Target, small ribosomal subunit protein uS15: MYLDQKEKEDIFTKHGKGAKDTGSAEGQIALFTYRINHLTGHLKKNRKDYNTERSLVKLVGKRRSLLDYLTKKDVLRYRAIVKELGLRK

Starting antibody Fv, numbered sequentially along each chain: VH: QVQLQQPGAELVRPGASVKLSCKASGYIFTEYLMNWFKQRPDQGLEWIGRIIPVNGIPHYNQKFKDKAILTVDRSSSTAYMQLSSLTSEDSAVYYCTRENVSDDDDNPLDYWGQGTSVTVSS VL: DVVMTQTPLSLPVSLGDQASISCRSSQTVQDSNGNTYLHWYLQKPGQSPKLLIYKVSNRASGVPDRFSGSGSGTDFTLKISRVEAEDLGVYFCSQDLESPLTFGGGTKLEIK

Modelled complex:
């Protein structure tokens, strides 16, 4: 597991409604963003890691689904988390 | 609705380089992997490599690591392959193809471009 | 590299006949979770390959049910129950469990 329990709690504290708000869309979007960035760094050092390549792209799709959900539910929350995490496209 | 648009033909001189394009439409470019293949009539299909569009990290077949450079332009949803130091052995049809990695349906190479015919001649 | 061996290289048939194409991998193409990364493509003359069957037996969208795939271990088969003129071309099997991705040499399905 490339995120320990403390790191996950810190993400939900920053971006969700608290350390125990593991179901919030913002917290999950932030978690996926952290994982994507971590796997990107890993691949820069290990360019032949086939499973990581596929896993990274799957996470991008999952994050997009959450962003689409948030856009439909509350566009202001969507814009806030996109700005907070520095997301492009 | 998914399309991968490739130019039909490129005529190039030996020793030169060529940059082949593959413009994607009808899907979210960064949610799939992009693969490139070489096909000559007598040798079938050879995998050149793939690239992760969201971060631009390529993964090459060792055979092609000194021949091909894979890149992407996310703003135009376009993948590129540059071939260098061209010889007659590089004359072939080159395909781009989308690799699906979704949890629901893992269809590896579900859409292909029409291919670019590269001819290397003096 | 995982070598994909197809037989026959050429398969002459009459329209309406059943056709059977074999593919053998030099090593397993099944991962530790039980997924088998064996796929079939059809390339008609002058066209790009088109996905027919993925993960051994799943038909891609729009592929008629006269196409079926089967197999396990290292031995796989594509069957066409009633060959039609639109089925003619070169069939490839492929694997994408191991890098590099590899294709078989192809089987040309043609009219007797």
């Amino acid at each position: 597991m490339y995120l320990d329990q403390k790191e996950k709690e810190d993400i939900f504290t920053k971006h969700g409604k608290g350390a125990k708000d593991t179901g919030s869309a913002e917290g999950q979007i932030a978690l996926f963003t952290y994982r994507i960035n971590h796997l990107t760094g890993h691949l820069k050092k290990n360019r032949k890691d086939y499973n990581t390549e596929r896993s990274l792209v799957k996470l991008v799709g999952k994050r997009r689904s959450l962003l689409d959900y948030l856009t439909k539910k509350d566009v202001l929350r969507y814009r806030a988390i996109v700005k907070e995490l520095g997301l492009r496209k | 609705q998914v399309q991968l648009q490739q130019p039909g033909a490129e005529l190039v001189r030996p020793g030169a380089s060529v940059k082949l394009s593959c413009k994607a439409s009808g899907y979210i470019f960064t949610e799939y992997l992009m693969n490139w293949f070489k096909q000559r009539p007598d040798q079938g299909l050879e995998w050149i490599g793939r690239i992760i569009p969201v971060n631009g990290i390529p993964h090459y077949n060792q055979k092609f690591k000194d021949k091909a450079i894979l890149t992407v332009d996310r703003s135009s949803s376009t993948a590129y392959m540059q071939l260098s130091s061209l010889t007659s052995e590089d004359s072939a049809v080159y395909y781009c193809t989308r690799e699906n990695v979704s949890d629901d349906d893992d269809n590896p190479l579900d859409y292909w471009g029409q291919g670019t015919s590269v001819t290397v001649s003096s | 590299d995982v070598v994909m061996t197809q037989t026959p290289l050429s398969l002459p048939v009459s329209l309406g006949d059943q056709a059977s194409i074999s593919c053998r991998s030099s090593q397993t193409v099944q991962d530790s979770n039980g997924n088998t990364y064996l796929h079939w493509y059809l390339q008609k003359p002058g066209q790009s390959p088109k996905l027919l069957i993925y993960k051994v037996s799943n038909r891609a969208s729009g592929v008629p049910d006269r196409f079926s795939g089967s197999g396990s271990g290292t031995d796989f088969t594509l069957k066409i129950s009633r060959v039609e003129a639109e089925d003619l071309g070169v069939y490839f099997c492929s694997q994408d469990l191991e890098s590099p991705l590899t294709f078989g040499g192809g089987t040309k399905l043609e009219i007797k």

All structures and binding changes described here were predicted by computation, not measured in the lab.

## Mutant 1: VH Y32N + VH V101W

In the starting design, VH Y32 (CDR-H1) grazed target V57, while VH V101 (CDR-H3) lay against target R54, V57 and K58. The predicted consequence of these swaps for complex formation was a loss. No reliable pose emerged. Tryptophan may have been too bulky, though removing the tyrosine ring could also have mattered.

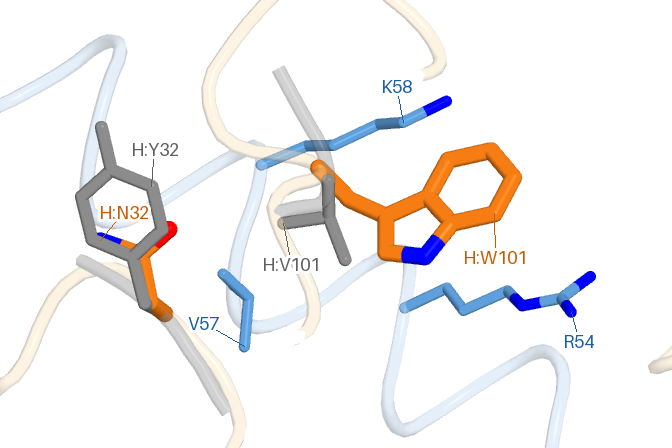
VH V101W + VH Y32N beside target R54, V57 and K58, with old side chains gray, new ones orange and target residues blue. Throughout, dashed lines are the polar contacts of just the one model drawn; the text follows the consensus of the predictions, so the two can differ.

## Mutant 2: VH V54Y + VL N33D

VH V54 (CDR-H2) rested on target V60, and VL N33 (CDR-L1) made no lasting contact. With both swaps, the binder was predicted to hold the target more firmly, and it became the running best.

The tyrosine kept V60, reached target I36 and hydrogen-bonded to target R63, while VL D33 stayed unengaged. Elsewhere, VH D106 gained a salt bridge to target R54. A ring spanning hydrophobic side chains with a polar tip plausibly helped, although the swaps were not separated.

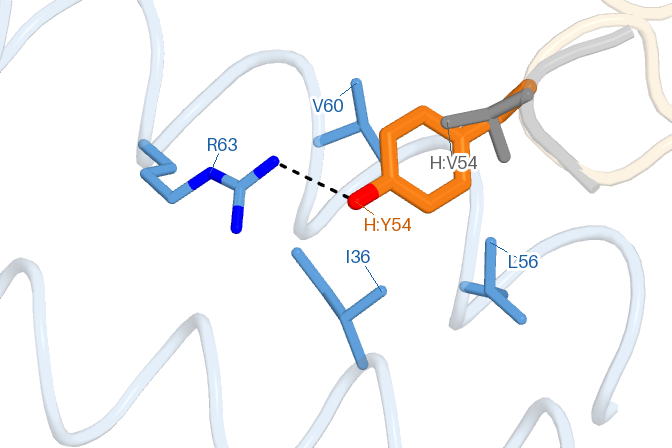
VH V54Y beside target I36, L56, V60 and R63.

## Mutant 3: VH N55Y + VH D103E

VH N55 (CDR-H2) nestled against target T40 and hydrogen-bonded to it, while VH D103 (CDR-H3) brushed target K58 and K62. The model indicated severely impaired binding, with no dependable pose. Since D103E preserved charge, replacing the compact amide with a large ring was the likelier cause.

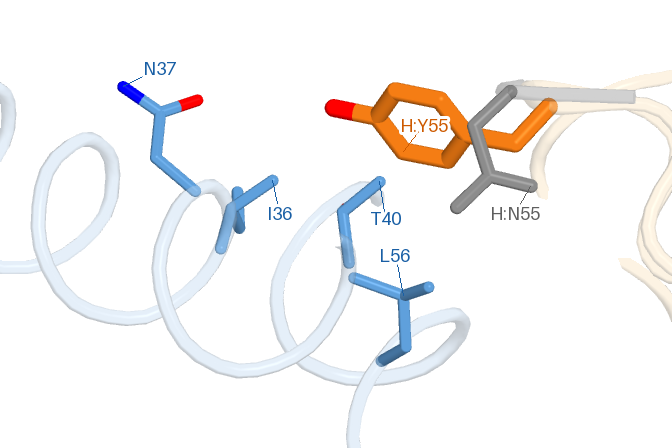
VH N55Y beside target I36, N37, T40 and L56.

## Mutant 4: VH R50I + VH Y54F

In CDR-H2, VH R50 formed a salt bridge with target E53 and hydrogen bonds with target Y50. VH Y54 covered target I36 and V60 and bonded to R63. Built from the running best, this mutant was predicted to be much the weaker binder and could not be placed confidently. Both swaps removed hydrogen-bonding groups, and either loss could have been responsible.

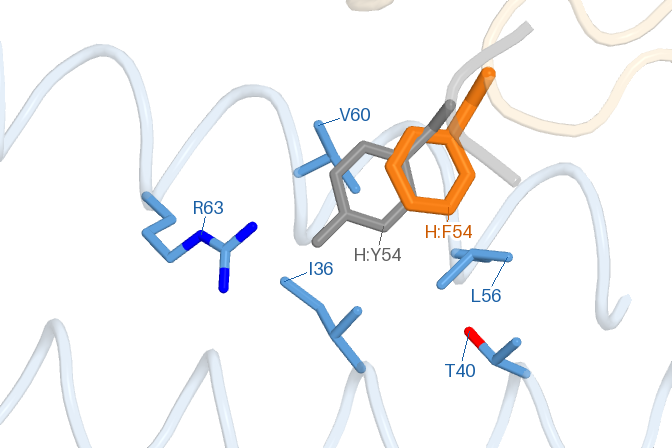
VH Y54F beside target I36, T40, L56, V60 and R63.

## Mutant 5: VH L33D + VL D96M

VH L33 (CDR-H1) sat against target R54 and V57, and VL D96 (CDR-L3) only skimmed target Y50. The change sharply decreased predicted affinity and left the pose uncertain. Burying aspartate against V57, near the acidic target E53, was probably costly, though the methionine's share was unknown.

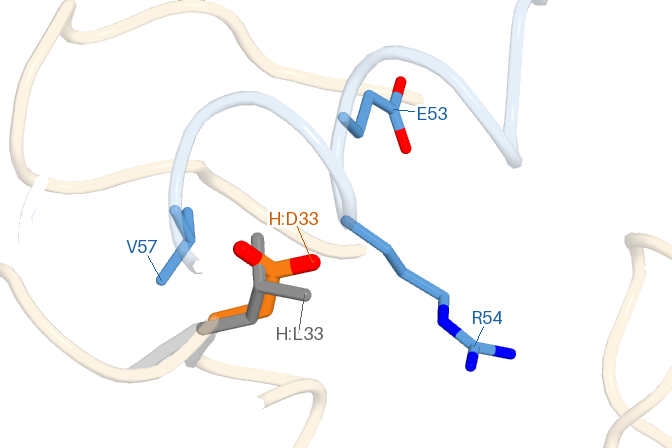
VH L33D, laid onto the earlier design's pose, beside target E53, R54 and V57.

## Mutant 6: VH Y54V + VH P58A

VH Y54 engaged target I36, V60 and R63, while VH P58 (CDR-H2) lightly touched target R47. With these swaps present, the binder's hold was expected to loosen. Valine retained only V60, alanine still just grazed R47, and VH R50 lost its hydrogen bonds to target Y50. The shorter reach at VH 54 offered the simplest explanation.

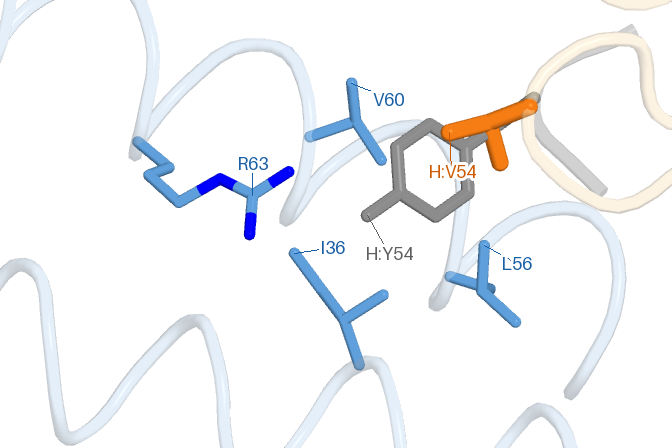
VH Y54V beside target I36, L56, V60 and R63.

## Mutant 7: VH I52L + VL L97F

VH I52 (CDR-H2) leaned on target E53, and VL L97 (CDR-L3) had marginal contact with target Y50. The computed consequence for complex formation was a large loss, without a credible pose. Both swaps preserved hydrophobicity, so altered branching or added bulk may have spoiled the fit.

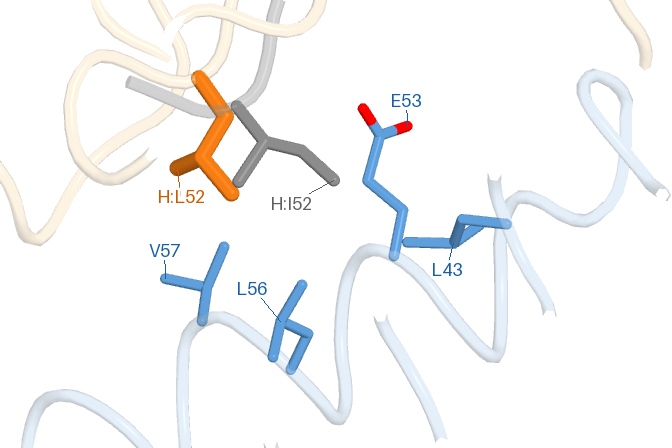
VH I52L beside target L43, E53, L56 and V57.

## Mutant 8: VH N55S + VH D103Q

VH N55 was hydrogen-bonded to target T40, and VH D103 lay at the fringe of target K58 and K62. The mutant was predicted to hold the target less firmly. Serine scarcely reached T40, while glutamine settled against K62. Together with mutant 3, this suggested that asparagine had the length T40 required, although VH D103 changed both times.

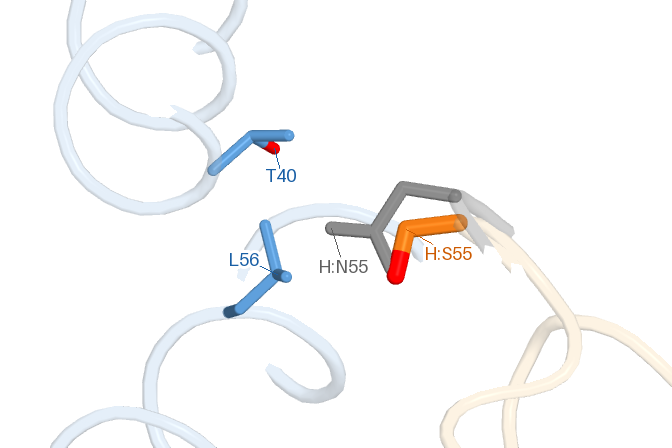
VH N55S beside target T40 and L56.

## Mutant 9: VH V101F + VL L101F

VH V101 contacted target R54, V57 and K58, and VL L101 (CDR-L3) rested on target Y50. Modelling pointed to impaired binding. VL F101 kept Y50, but VH F101 lost V57, and target R54 exchanged its salt bridge with VH D106 for one with VL D96. The rings may have disturbed packing around that arginine.

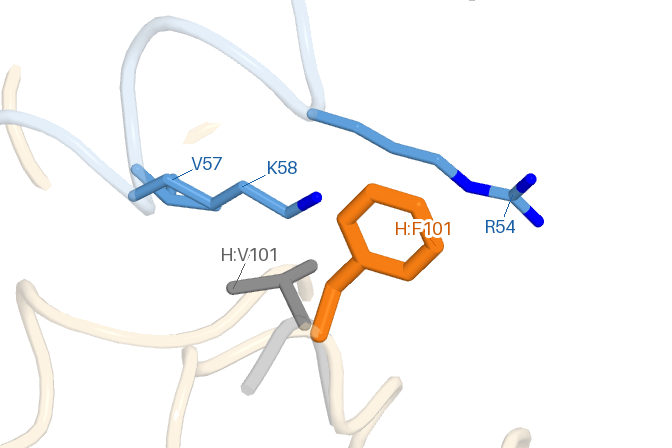
VH V101F beside target R54, V57 and K58.

## Mutant 10: VH E99Q + VL D96L

Both acids had bridged to target R54 in the starting design. By now, VH E99 (CDR-H3) only grazed target Y50 and R54, and VL D96 only Y50. This mutant was the stronger binder in the prediction and became the running best.

Glutamine still brushed Y50, and leucine made no persistent contact. VH L33 shifted from R54 to Y50, VL Y37 hydrogen-bonded to R54, and VH R50 lost its bonds to Y50. Removing poorly paired charges may have eased burial of this surface, but neither swap was tested alone.

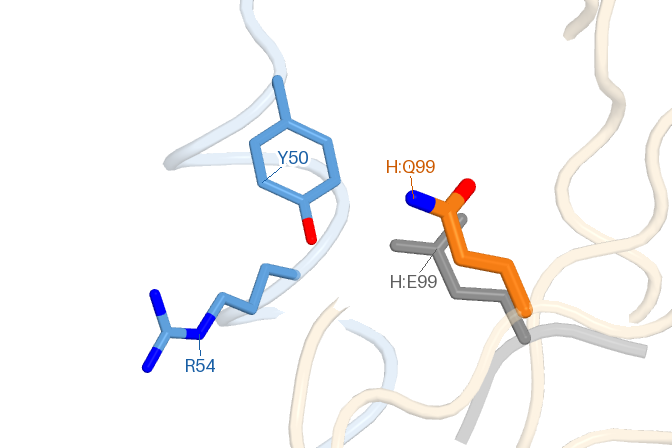
VH E99Q beside target Y50 and R54.

## Mutant 11: VH E31D + VH Y54V

VH E31 (CDR-H1) lay along target G61 and R64, while VH Y54 spanned target I36, L56 and V60 and bonded to R63. The pair greatly decreased computed affinity. Aspartate formed a salt bridge with R64 but lost G61, and valine hardly reached V60 or R63. The new ion pair apparently could not repay the lost packing.

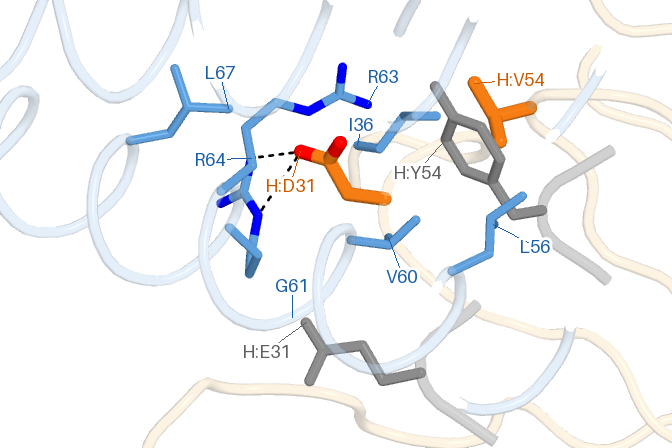
VH Y54V + VH E31D beside target I36, L56, V60, G61, R63 and R64.

## Mutant 12: VH V101I + VH D106K

VH V101 touched target R54 and V57, and VH D106 (CDR-H3) formed a salt bridge with R54. With these swaps, the predicted hold loosened. Isoleucine added contact with target K58, but lysine disengaged, and VL Y37 lost its bond to R54. Charge reversal beside an arginine was the probable cause, though enlarging VH 101 had again accompanied a loss.

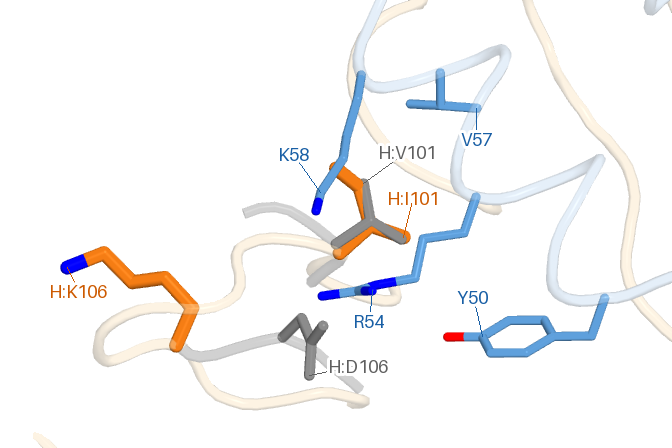
VH V101I + VH D106K beside target Y50, R54, V57 and K58.

## Mutant 13: VH I57F + VH N107D

VH I57 (CDR-H2) rested on target L43, and VH N107 (CDR-H3) skimmed target Y50. The predicted effect on complex formation was a large loss. Phenylalanine spread over target T40, L43, K44 and R47, but VH N55 lost T40, and VH D107 found no target partner. The ring may have displaced its neighbor, or the unpaired charge may have been costly.

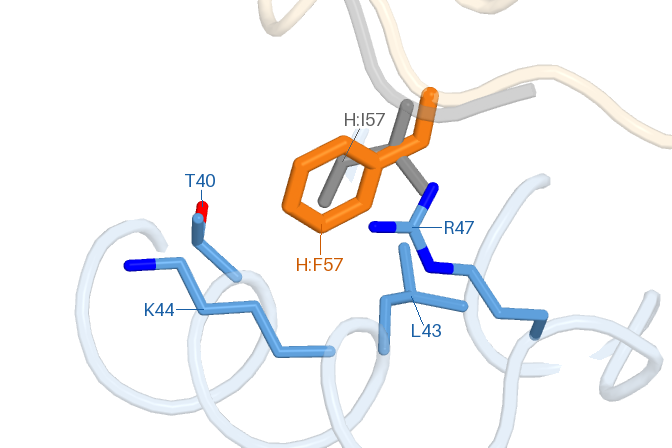
VH I57F beside target T40, L43, K44 and R47.

## Mutant 14: VH T30W

VH T30 (CDR-H1) made only glancing contact with target V57 and V60. With tryptophan there, the modelled binder held the target less firmly. The ring made no closer contact, and VH D106 even gained a salt bridge to target K58, so the contacts did not explain the loss.

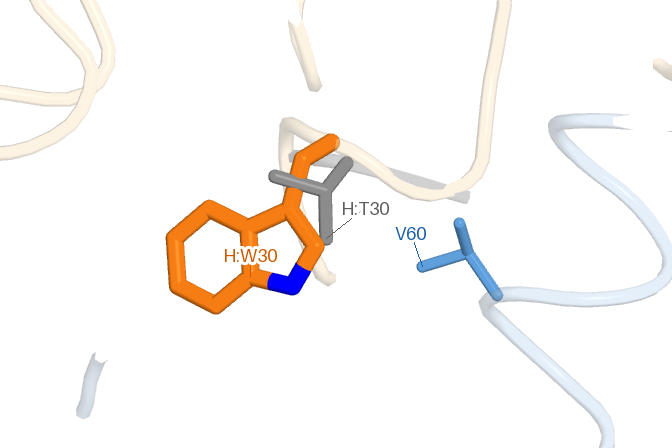
VH T30W beside target V60.

## Mutant 15: VH P58A

VH P58 lay at the edge of target R47. The model indicated improved binding for the swap, and this mutant became the running best.

The backbone of VH A58 hydrogen-bonded to R47, VH I57 gained target T40 and K44, and VH H59 met R47, although VL Y37 released target R54. Replacing proline frees a backbone NH and relaxes the chain, which probably let the loop settle closer. The same swap in mutant 6 had made no such bond, in a background lacking VH Y54.

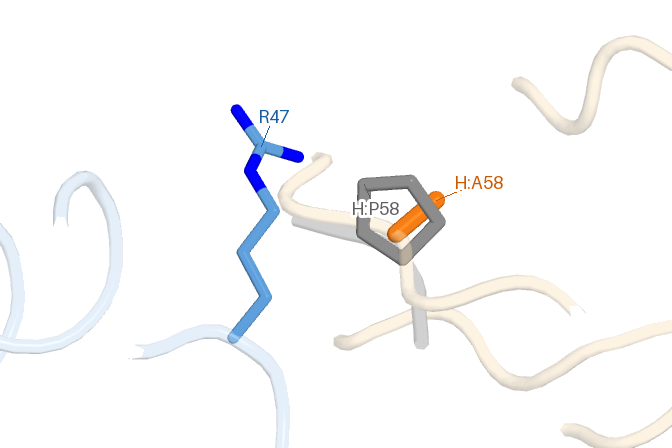
VH P58A beside target R47.

## Mutant 16: VH P108Y

VH P108 (CDR-H3) had no stable target contact. Its tyrosine variant was predicted to be a far weaker binder than the running best. Tyrosine made no contact either, but the salt bridges from VH D103 to target K58 and from VH D106 to target R54 disappeared. VL D31 paired with R54 instead. The proline had probably shaped the loop that presented those VH acids.

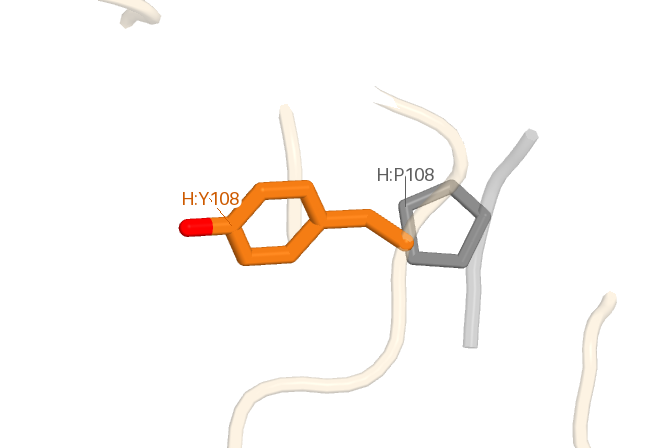
VH P108Y, with no target residue close enough to be drawn.

## Mutant 17: VH Y54T

VH Y54 covered target I36, L56 and V60 and hydrogen-bonded to R63. The swap decreased predicted affinity. Threonine kept L56 and V60 but lost I36 and R63, so a hydroxyl on a short side chain seemed insufficient. This single swap supported the tyrosine's contribution in mutant 2.

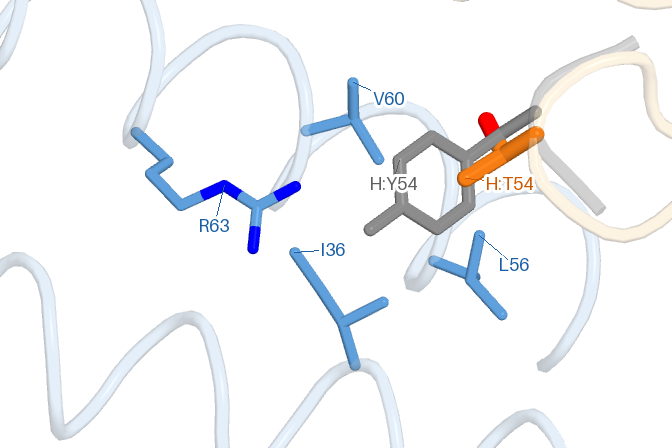
VH Y54T beside target I36, L56, V60 and R63.

## What the predictions favored

The best design overall was mutant 15, carrying VH V54Y + P58A + E99Q and VL N33D + D96L. Its interface was modelled confidently, and its predicted binding far exceeded that of the starting design.

Final sequence: VH: QVQLQQPGAELVRPGASVKLSCKASGYIFTEYLMNWFKQRPDQGLEWIGRIIPYNGIAHYNQKFKDKAILTVDRSSSTAYMQLSSLTSEDSAVYYCTRQNVSDDDDNPLDYWGQGTSVTVSS VL: DVVMTQTPLSLPVSLGDQASISCRSSQTVQDSDGNTYLHWYLQKPGQSPKLLIYKVSNRASGVPDRFSGSGSGTDFTLKISRVEAEDLGVYFCSQLLESPLTFGGGTKLEIK

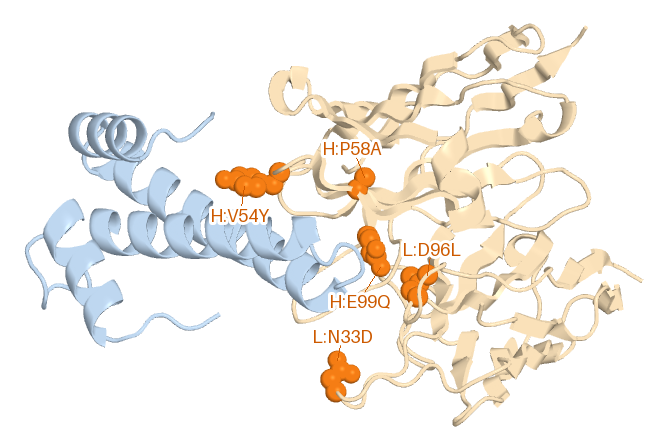
The final complex, with the target pale blue, the binder pale orange and side chains that differ from the start as orange spheres.

The predictions favored a close fit of CDR-H2 to this largely helical, basic surface. That meant tyrosine at VH 54 to span target I36, L56 and V60 and reach R63, asparagine at VH 55 for target T40, and alanine at VH 58 for a backbone bond to target R47. Aliphatic residues at VH 33, 52, 57 and 101 supplied packing around target L43, Y50, E53, R54 and V57.

Charges appeared useful where they had partners: VH R50 with target E53, VH E31 with target R64, and VH D103 and D106 with target R54 and K58. Neutral residues were preferred at VH 99 and VL 96, at least together.

The predictions argued against shortening VH 54, replacing VH P108 with tyrosine, or putting tryptophan at VH 30. Less certainly, because those swaps came in pairs, they disfavored rings at VH 55, 57 and 101, an acid at VH 33 and a positive charge at VH 106.